# Fitting a nanobody to a peptidase A2 domain

A surface that mixes greasy side chains, charges and exposed backbone poses an awkward chemical problem. A binder must cover the nonpolar patches while offering partners to the polar groups it takes away from water. Here that surface belongs to a peptidase A2 domain-containing protein from a Verrucomicrobiota bacterium, and the binder is a nanobody (VHH). All structures and effects described come from a structure prediction model, not from measurement, and real binding may differ.

Target sequence, possibly a single domain of the protein: MPNPLHREENGALTVPCSIRDQSARLLVDTGAFVTSFHEALFKSLGIASEPTRVSAHFASGMAKHISAAQINDLKIGDFKVPPEKFGVTALPDFALRQGSTRISGILGMDTLYICHAIIDLDNMNLFLK

Starting nanobody: QVQLQESGGGLVQAGDSLRLSCAASGRDFRVPSMGWFRQAPGKEREFVAASGDFTMYLDSVKGRFTISRNNAKNTVYLQMNSLKPEDTAVYYCVALVGIYRRERNGLRGPRYWGQGTQVTVSS

Predicted structure:
Amino acid sequence: MPNPLHREENGALTVPCSIRDQSARLLVDTGAFVTSFHEALFKSLGIASEPTRVSAHFASGMAKHISAAQINDLKIGDFKVPPEKFGVTALPDFALRQGSTRISGILGMDTLYICHAIIDLDNMNLFLK
Amino acid sequence: QVQLQESGGGLVQAGDSLRLSCAASGRDFRVPSMGWFRQAPGKEREFVAASGDFTMYLDSVKGRFTISRNNAKNTVYLQMNSLKPEDTAVYYCVALVGIYRRERNGLRGPRYWGQGTQVTVSS
């Protein structure tokens, strides 16, 4: 099932998503080891998270603690992602801004592998299964 | 298919340093994300560090361990300083390999794991 990719002004690839029927946008990032959502989105949705023993270091040099949250209703475009625990962290502003678009999370390799992703750059589609 | 070869393990004393290496070999690649897990006897495998567009560390090794990469050699390194007996484990390299093609790209294969290298830290 194809989901439209959007190429932002800075070259980033983004895809629409929803959680609890709230629309958002994710950065498609094959260079990210794990998927991480921005914590402010989850606070606004009332989604509880639990601490982990892991931190992330972004290009700004700031270390950010990673929490985990159970998500049962993530959709990427029209594709329903299987329920799973996802990373939650305070993404720095430079990660949140992709050209003129604000994202709410990073769709990383862990989710792309689980969903058997195909990134079609010729037609600008993300296929998930 | 990707093959991972770890090296650099050994027996050292508390406070010492070691540098682990993991070389990825196979066909066509840039390996976009590589990391390290470890497993102590009788314990479950735990995440240690990952390299990529952002770097991740287990909190107990942050500040002591540094992950780095040489893209030309498809090799990831784990510099382990101020080693403690609780760092004793088999260290496994892991790679998440996607094959980008501009026409029709797919992520290929499962996560790839090395065979492990033993690190033993004595008191």

Residues are numbered sequentially along each chain, without an antibody numbering scheme. Each round makes replacements in the baseline, the best design so far.

## Round 1: L58F

The binder's Leu58, in CDR2, rests against the target's Arg53. The L58F variant is predicted to engage the target less strongly than the baseline, and is set aside.

The new ring still meets Arg53, but that arginine loses its salt bridge to the binder's Glu46, and the binder's Asp59 loosens its hold on the target strand. The bulkier side chain may disturb this polar network.

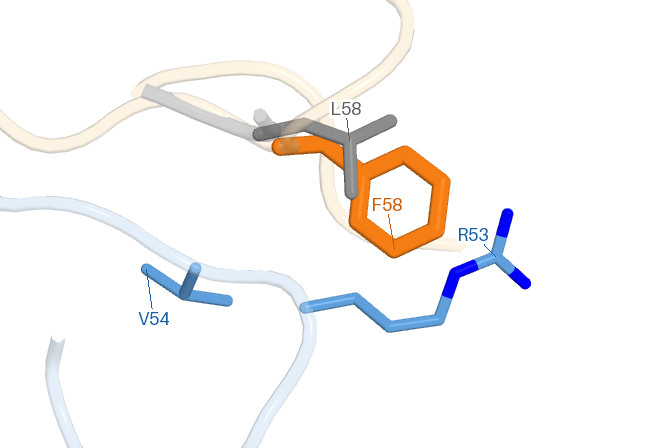
L58F beside target Arg53 and Val54, with the old side chain gray, the new one orange and target residues blue. Each close-up shows one of several predicted models, with close polar atoms joined by dashes; some don't hold up in repeat predictions, and the text doesn't count them.

## Round 2: A50D and G52R

In CDR2, Ala50 lies against target Phe33, while Gly52 only grazes target Gly31. Together, A50D and G52R likely disfavor complex formation severely, and both are dropped.

The model finds no reliable way to dock this variant. Larger, charged side chains probably cannot fit where such small residues sat, although either replacement could be responsible.

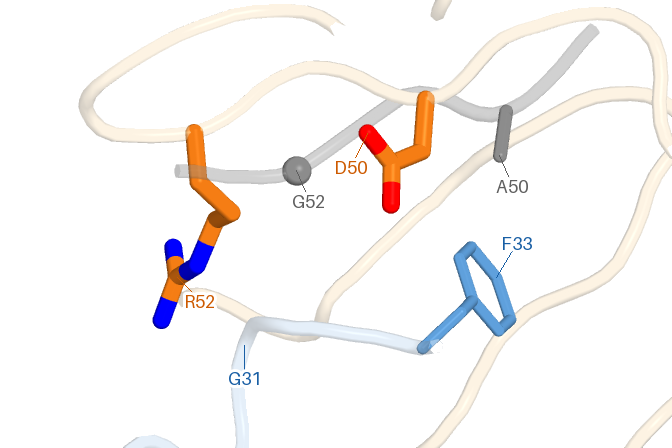
A50D and G52R, shown with target Gly31 and Phe33.

## Round 3: F54I and G109A

Phe54 of CDR2 nestles among target Ala32, Ala56, Phe58 and Ile106, and Gly109 of CDR3 brushes target Tyr113. Under F54I and G109A, predicted affinity goes down, so the baseline stands.

Isoleucine keeps target Ala56 and Phe58 but no longer reaches Ala32 or Ile106. The new alanine meets target Met109, while CDR3 gains contact with target Ile119 and loses it with Tyr113. An underfilled hydrophobic pocket is a plausible cause, but the two replacements are not separated.

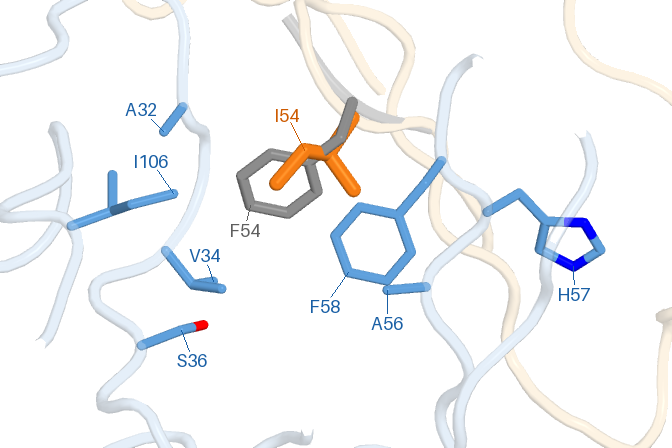
F54I among target Ala32, Val34, Ala56, Phe58 and Ile106.

## Round 4: R108T

Arg108 of CDR3 makes only glancing contact with target Tyr113. The R108T variant is expected to engage the target about as strongly as the baseline, and is not adopted.

Threonine forms a hydrogen bond to the backbone of target Ala117. Elsewhere, the binder's Leu96 and Val97 release Tyr113 and the salt bridge to target Arg53 disappears, so gains and losses may cancel.

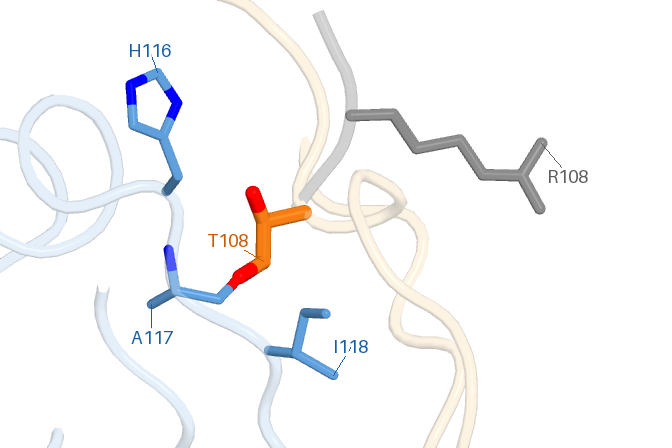
R108T near target His116, Ala117 and Ile118.

## Round 5: D59E and R111Y

Asp59 of CDR2 lies along target Arg53 and Val54 and hydrogen-bonds to both the side chain and backbone of target Ser55. Arg111 of CDR3 just reaches target Asp110. The combination of D59E and R111Y is predicted to disfavor complex formation and is discarded.

The longer glutamate bonds to target His65 instead of Ser55, and the tyrosine settles on target Phe33. Contacts with target Ala56 and Tyr113 are lost. Aspartate may be the better length for Ser55, though the tyrosine could also account for the decline.

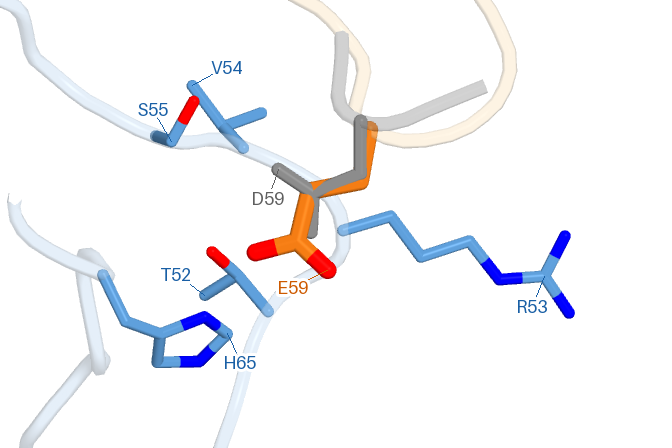
D59E with target Arg53, Val54, Ser55 and His65.

## Round 6: Y57V

Tyr57 of CDR2 pairs its backbone with target Ser55 and lays its ring on target His57. Under Y57V, computed affinity holds roughly steady, and tyrosine is retained.

Valine gives up His57, and the binder's Met56 loses target Ala56, but the backbone hydrogen bond survives. The main chain seems to matter more here than the ring.

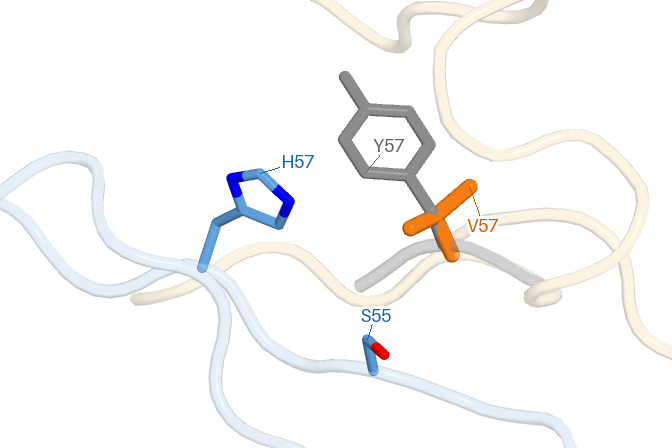
Y57V opposite target Ser55 and His57.

## Round 7: P32G and M56E

Pro32 of CDR1 skims target Thr30, Gly31 and Met109, while Met56 of CDR2 sits on target Val34, Val54 and Ala56. The variant with P32G and M56E is predicted to engage the target less strongly than the baseline, and goes no further.

The nanobody shifts position. Glycine makes no lasting contact, and glutamate lies against target Phe33, Val54 and Ile66. The binder's Arg101 finds a salt bridge with target Glu84, but framework residues Phe37 and Phe47 leave target Phe33, and Glu46 leaves target Arg53. A carboxylate in nonpolar surroundings may drive the shift, as may a more flexible CDR1.

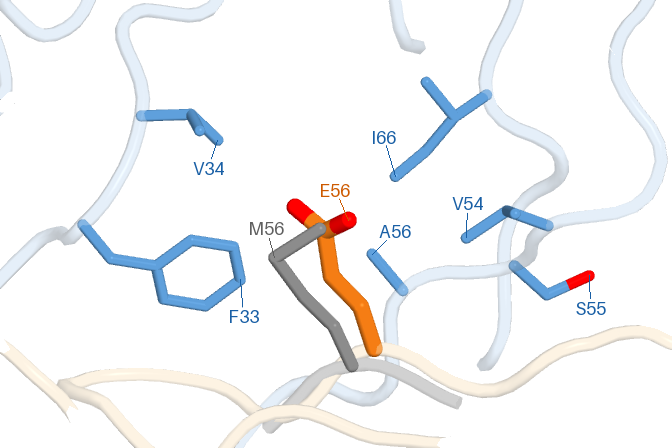
M56E amid target Phe33, Val34, Val54, Ala56 and Ile66.

## Round 8: D53S and M56L

Asp53 of CDR2 shares a backbone hydrogen bond with target Gly31 and sits close to target Asp29, another negative charge. Met56 occupies the patch formed by target Val34, Val54 and Ala56. In the model, D53S with M56L likely favors complex formation, and both enter the baseline.

Serine hydrogen-bonds to Asp29 and adds a bond to the Gly31 backbone. Leucine keeps methionine's partners and also reaches target Phe33, while the binder's Phe54 picks up Val34. Relief of charge repulsion and fuller packing are both reasonable explanations, and neither is tested alone.

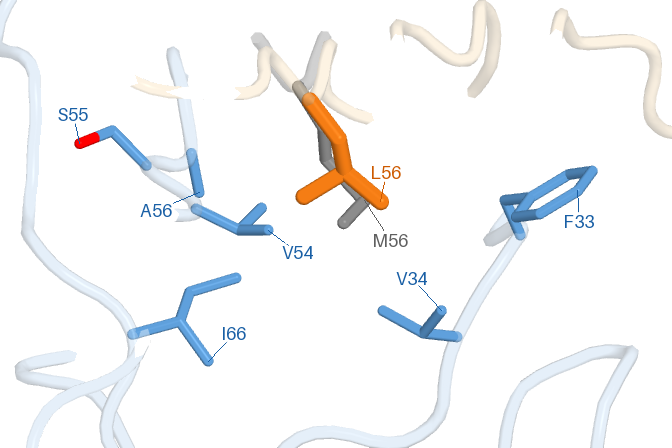
M56L amid target Phe33, Val34, Val54 and Ala56.

## Round 9: R108F

Arg108 now lightly touches target Tyr113 and Ile118. Under R108F, predicted affinity is little changed, so arginine stays.

The ring spreads over target Thr30, Met109, Ala117 and Ile119, yet the added contact brings no clear benefit. With threonine also neutral, this position appears permissive.

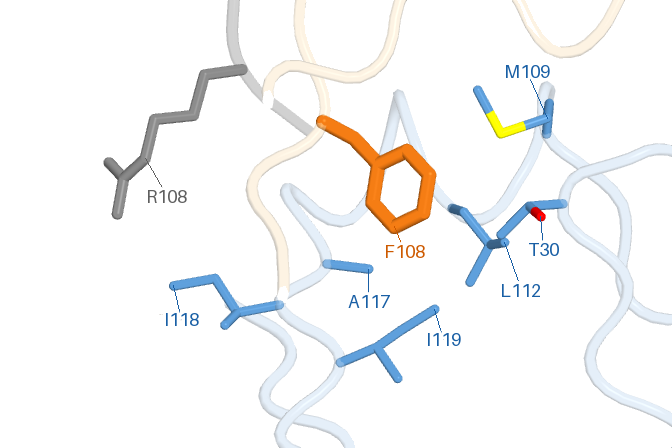
R108F with target Thr30, Met109, Ala117 and Ile119.

## Round 10: P32E

In the current baseline, Pro32 of CDR1 leans on target Thr30 and Met109. The P32E variant is predicted to engage the target more strongly, and becomes the baseline.

Glutamate keeps both contacts and adds a hydrogen bond to Thr30, while the binder's Tyr100 gains contact with target Ile119. The threonine hydroxyl offers a polar partner that proline's side chain cannot use, which probably contributes to the gain.

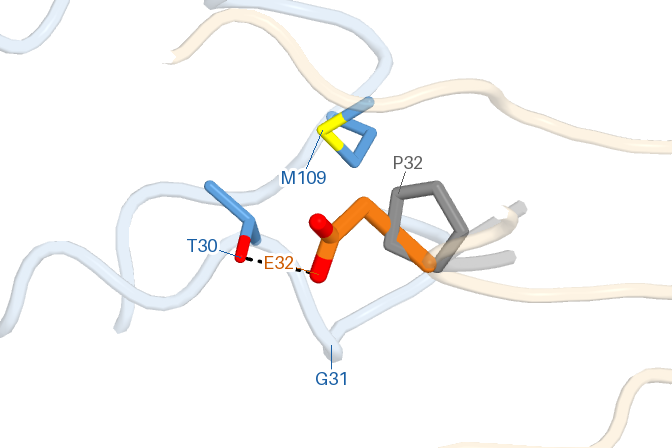
P32E beside target Thr30, Gly31 and Met109.

## Round 11: A50K

The methyl group of the binder's Ala50 rests on target Phe33. A50K is predicted to disfavor complex formation heavily and is rejected.

As in round 2, no dependable docked structure emerges, and this time a single replacement suffices. Variants carrying either charge here fare very poorly, suggesting a tight, nonpolar space against the target's ring.

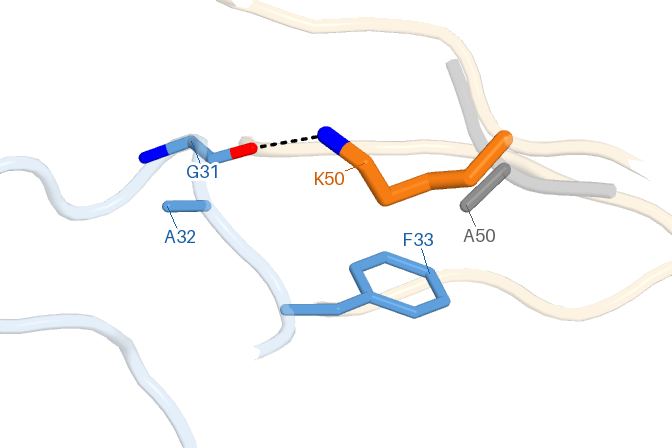
A50K, shown with target Gly31, Ala32 and Phe33.

## Round 12: G98L

Gly98 of CDR3 has no persistent contact with the target. Under G98L, computed affinity goes up, and leucine is carried forward.

Leucine reaches target Thr30. Farther along the loop, Leu107 gains a backbone hydrogen bond with target Ile119, and Arg108 settles on target Ile118. The binder's Glu32 loses target Met109, and Leu96 and Val97 let go of target Tyr113. Leucine may both fill a gap and steady the loop against the target strand.

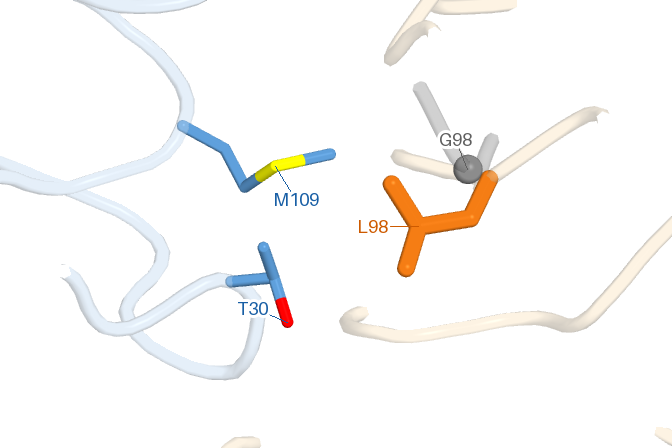
G98L near target Thr30 and Met109.

## Round 13: L98F

The binder's newly installed Leu98 sits against target Thr30. The L98F variant is expected to engage the target less strongly than the baseline, so leucine remains.

Phenylalanine touches target Ile119 as well as Thr30, and the contacts with target Tyr113 return. However, the binder's Leu107 loses its backbone bond and Arg108 leaves target Ile118. The ring may be too bulky to let CDR3 lie along that strand.

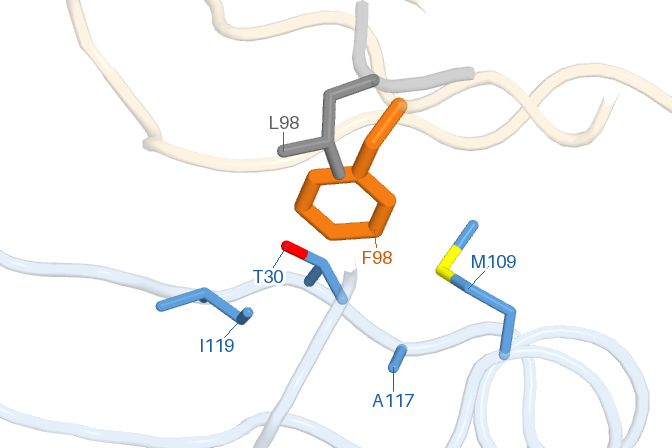
L98F with target Thr30, Met109, Ala117 and Ile119.

## Round 14: R101L

Arg101 of CDR3 has no regular partner on the target. R101L likely leaves modelled complex formation about the same, and is not kept.

Leucine lands on target Ile118 as the binder's Arg108 leaves it. One contact apparently substitutes for another.

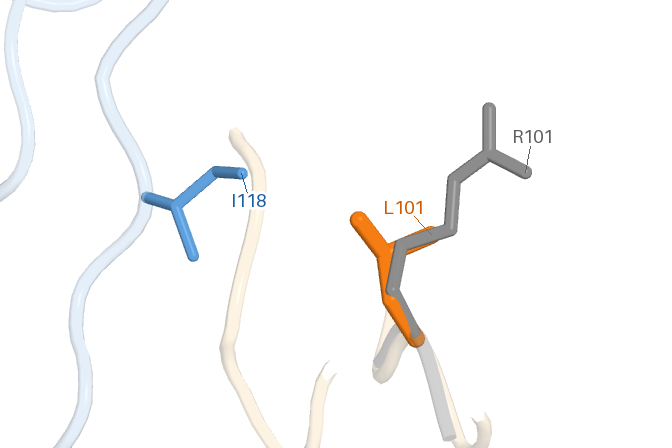
R101L next to target Ile118.

## Round 15: G109I

The binder's Gly109, in CDR3, sits just within reach of target Met109 and Tyr113. Under G109I, predicted affinity stays about level, and the baseline is unchanged.

Isoleucine meets target Met109 and Leu112. The binder's Glu32 and Leu96 regain target Met109 and Tyr113 respectively, while its Lys62 loses target His57. These contacts do not explain why the extra packing yields no benefit.

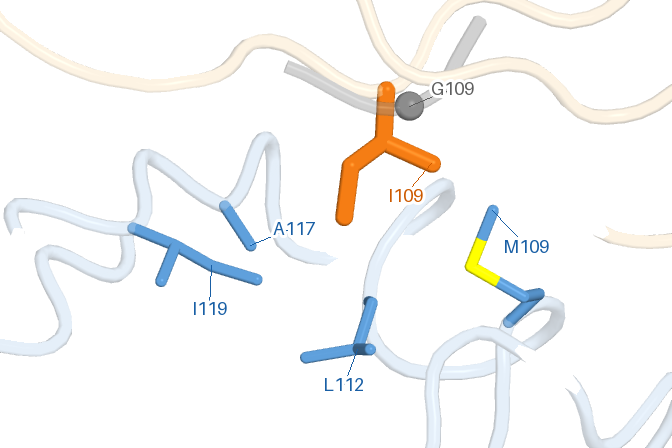
G109I among target Met109, Leu112, Ala117 and Ile119.

## Round 16: L96F

Leu96 of CDR3 lies against target Phe33 and Met109. The L96F variant is predicted to engage the target more strongly than the baseline, and takes its place.

Phenylalanine keeps both partners and extends to target Asp110 and Tyr113, with no losses elsewhere. Its broad ring probably suits the space between the target's aromatic side chains, recovering contact with Tyr113 while CDR3 stays paired with its strand.

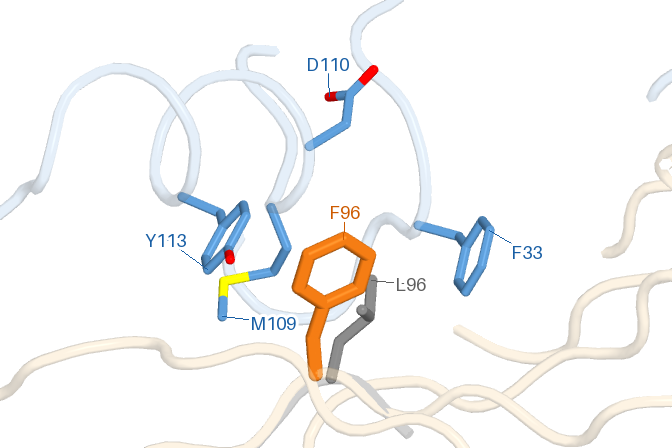
L96F with target Phe33, Met109, Asp110 and Tyr113.

## Round 17: Y57R and N105T

Tyr57 of CDR2 still bonds to the backbone of target Ser55 and covers target His57, while Asn105 of CDR3 grazes target Asp120 and Asp122. Y57R with N105T is expected to leave complex formation essentially unaffected, and neither is adopted.

Arginine keeps the backbone bond and hydrogen-bonds to His57, while threonine stays at the fringe of the interface. As in round 6, position 57 seems to tolerate a new side chain when its backbone pairing persists.

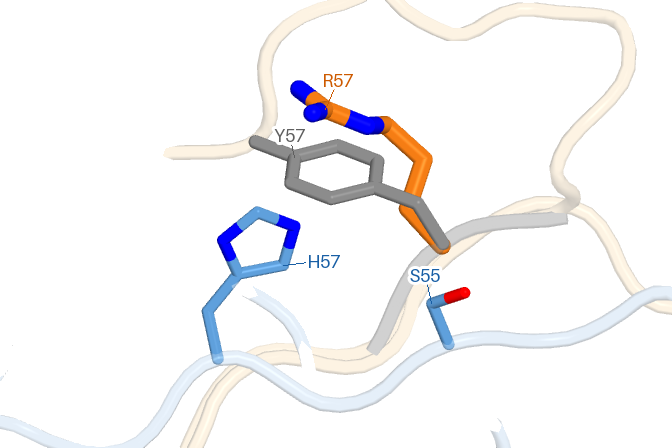
Y57R opposite target Ser55 and His57.

## Round 18: V94W

Val94, at the base of CDR3, touches target Phe33. Under V94W, predicted affinity goes down, and valine is retained.

Tryptophan also touches Phe33, but the binder's Ser33 loses that contact, and its Phe54 trades target Ile106 for Ala56. The large indole probably crowds an already enclosed ring and displaces its neighbors.

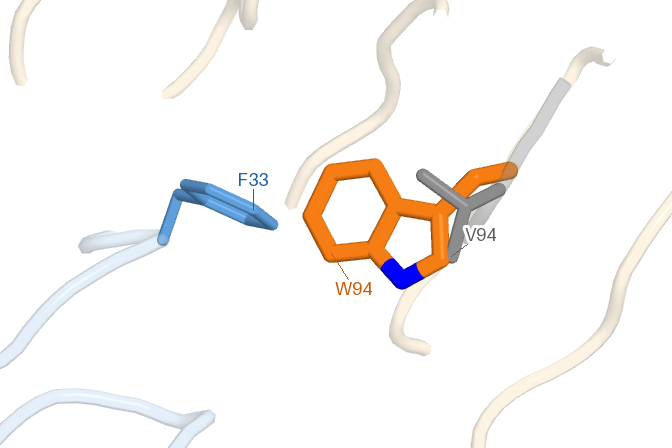
V94W against target Phe33.

## What this target wants from a binder

The best design is the baseline from round 16, carrying P32E, D53S, M56L, L96F and G98L. It is predicted to bind far better than the starting nanobody, with a confidently modelled interface.

Final nanobody: QVQLQESGGGLVQAGDSLRLSCAASGRDFRVESMGWFRQAPGKEREFVAASGSFTLYLDSVKGRFTISRNNAKNTVYLQMNSLKPEDTAVYYCVAFVLIYRRERNGLRGPRYWGQGTQVTVSS

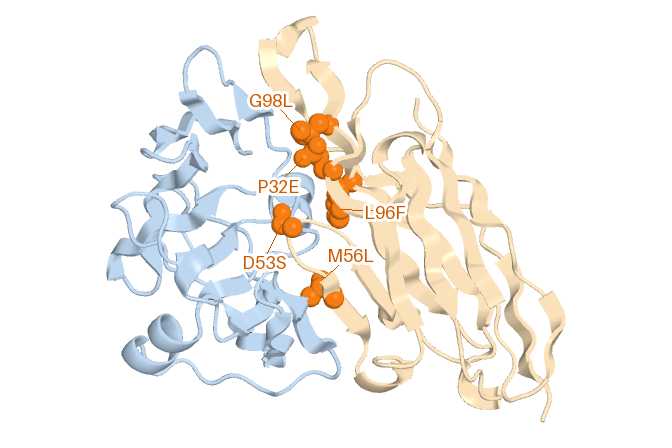
The final complex, with the target pale blue, the binder pale orange and side chains that differ from the start as orange spheres.

The predictions favor a close-fitting enclosure for target Phe33, built from binder Ser33, Phe37, Phe47, Ala50, Leu56, Val94 and Phe96. Within it, they favor a small residue at 50, a compact one at 94, and an aromatic ring at 96 that also reaches target Tyr113. Phenylalanine at binder position 54 and leucine at 56 cover the neighboring hydrophobic surface, although replacements there were tested only in pairs.

Around the target's loop from Asp29 to Gly31, the predictions favor glutamate at binder position 32 to bond with Thr30, and leucine at 98 to rest against it. An uncharged hydrogen-bonding residue at 53 appears to suit target Asp29, again on paired evidence. They also favor preserving the backbone pairing of CDR2 with target Arg53 to His57, supported by binder Leu58 and Asp59, and that of binder Leu107 with target Ile119.

Binder positions 57, 101, 108 and 109 accept other side chains with little predicted change, so extra contact alone is a poor guide. The things to avoid are a large or charged residue at 50, bulky rings at 58, 94 and 98, and probably a negative charge at 53 or 56.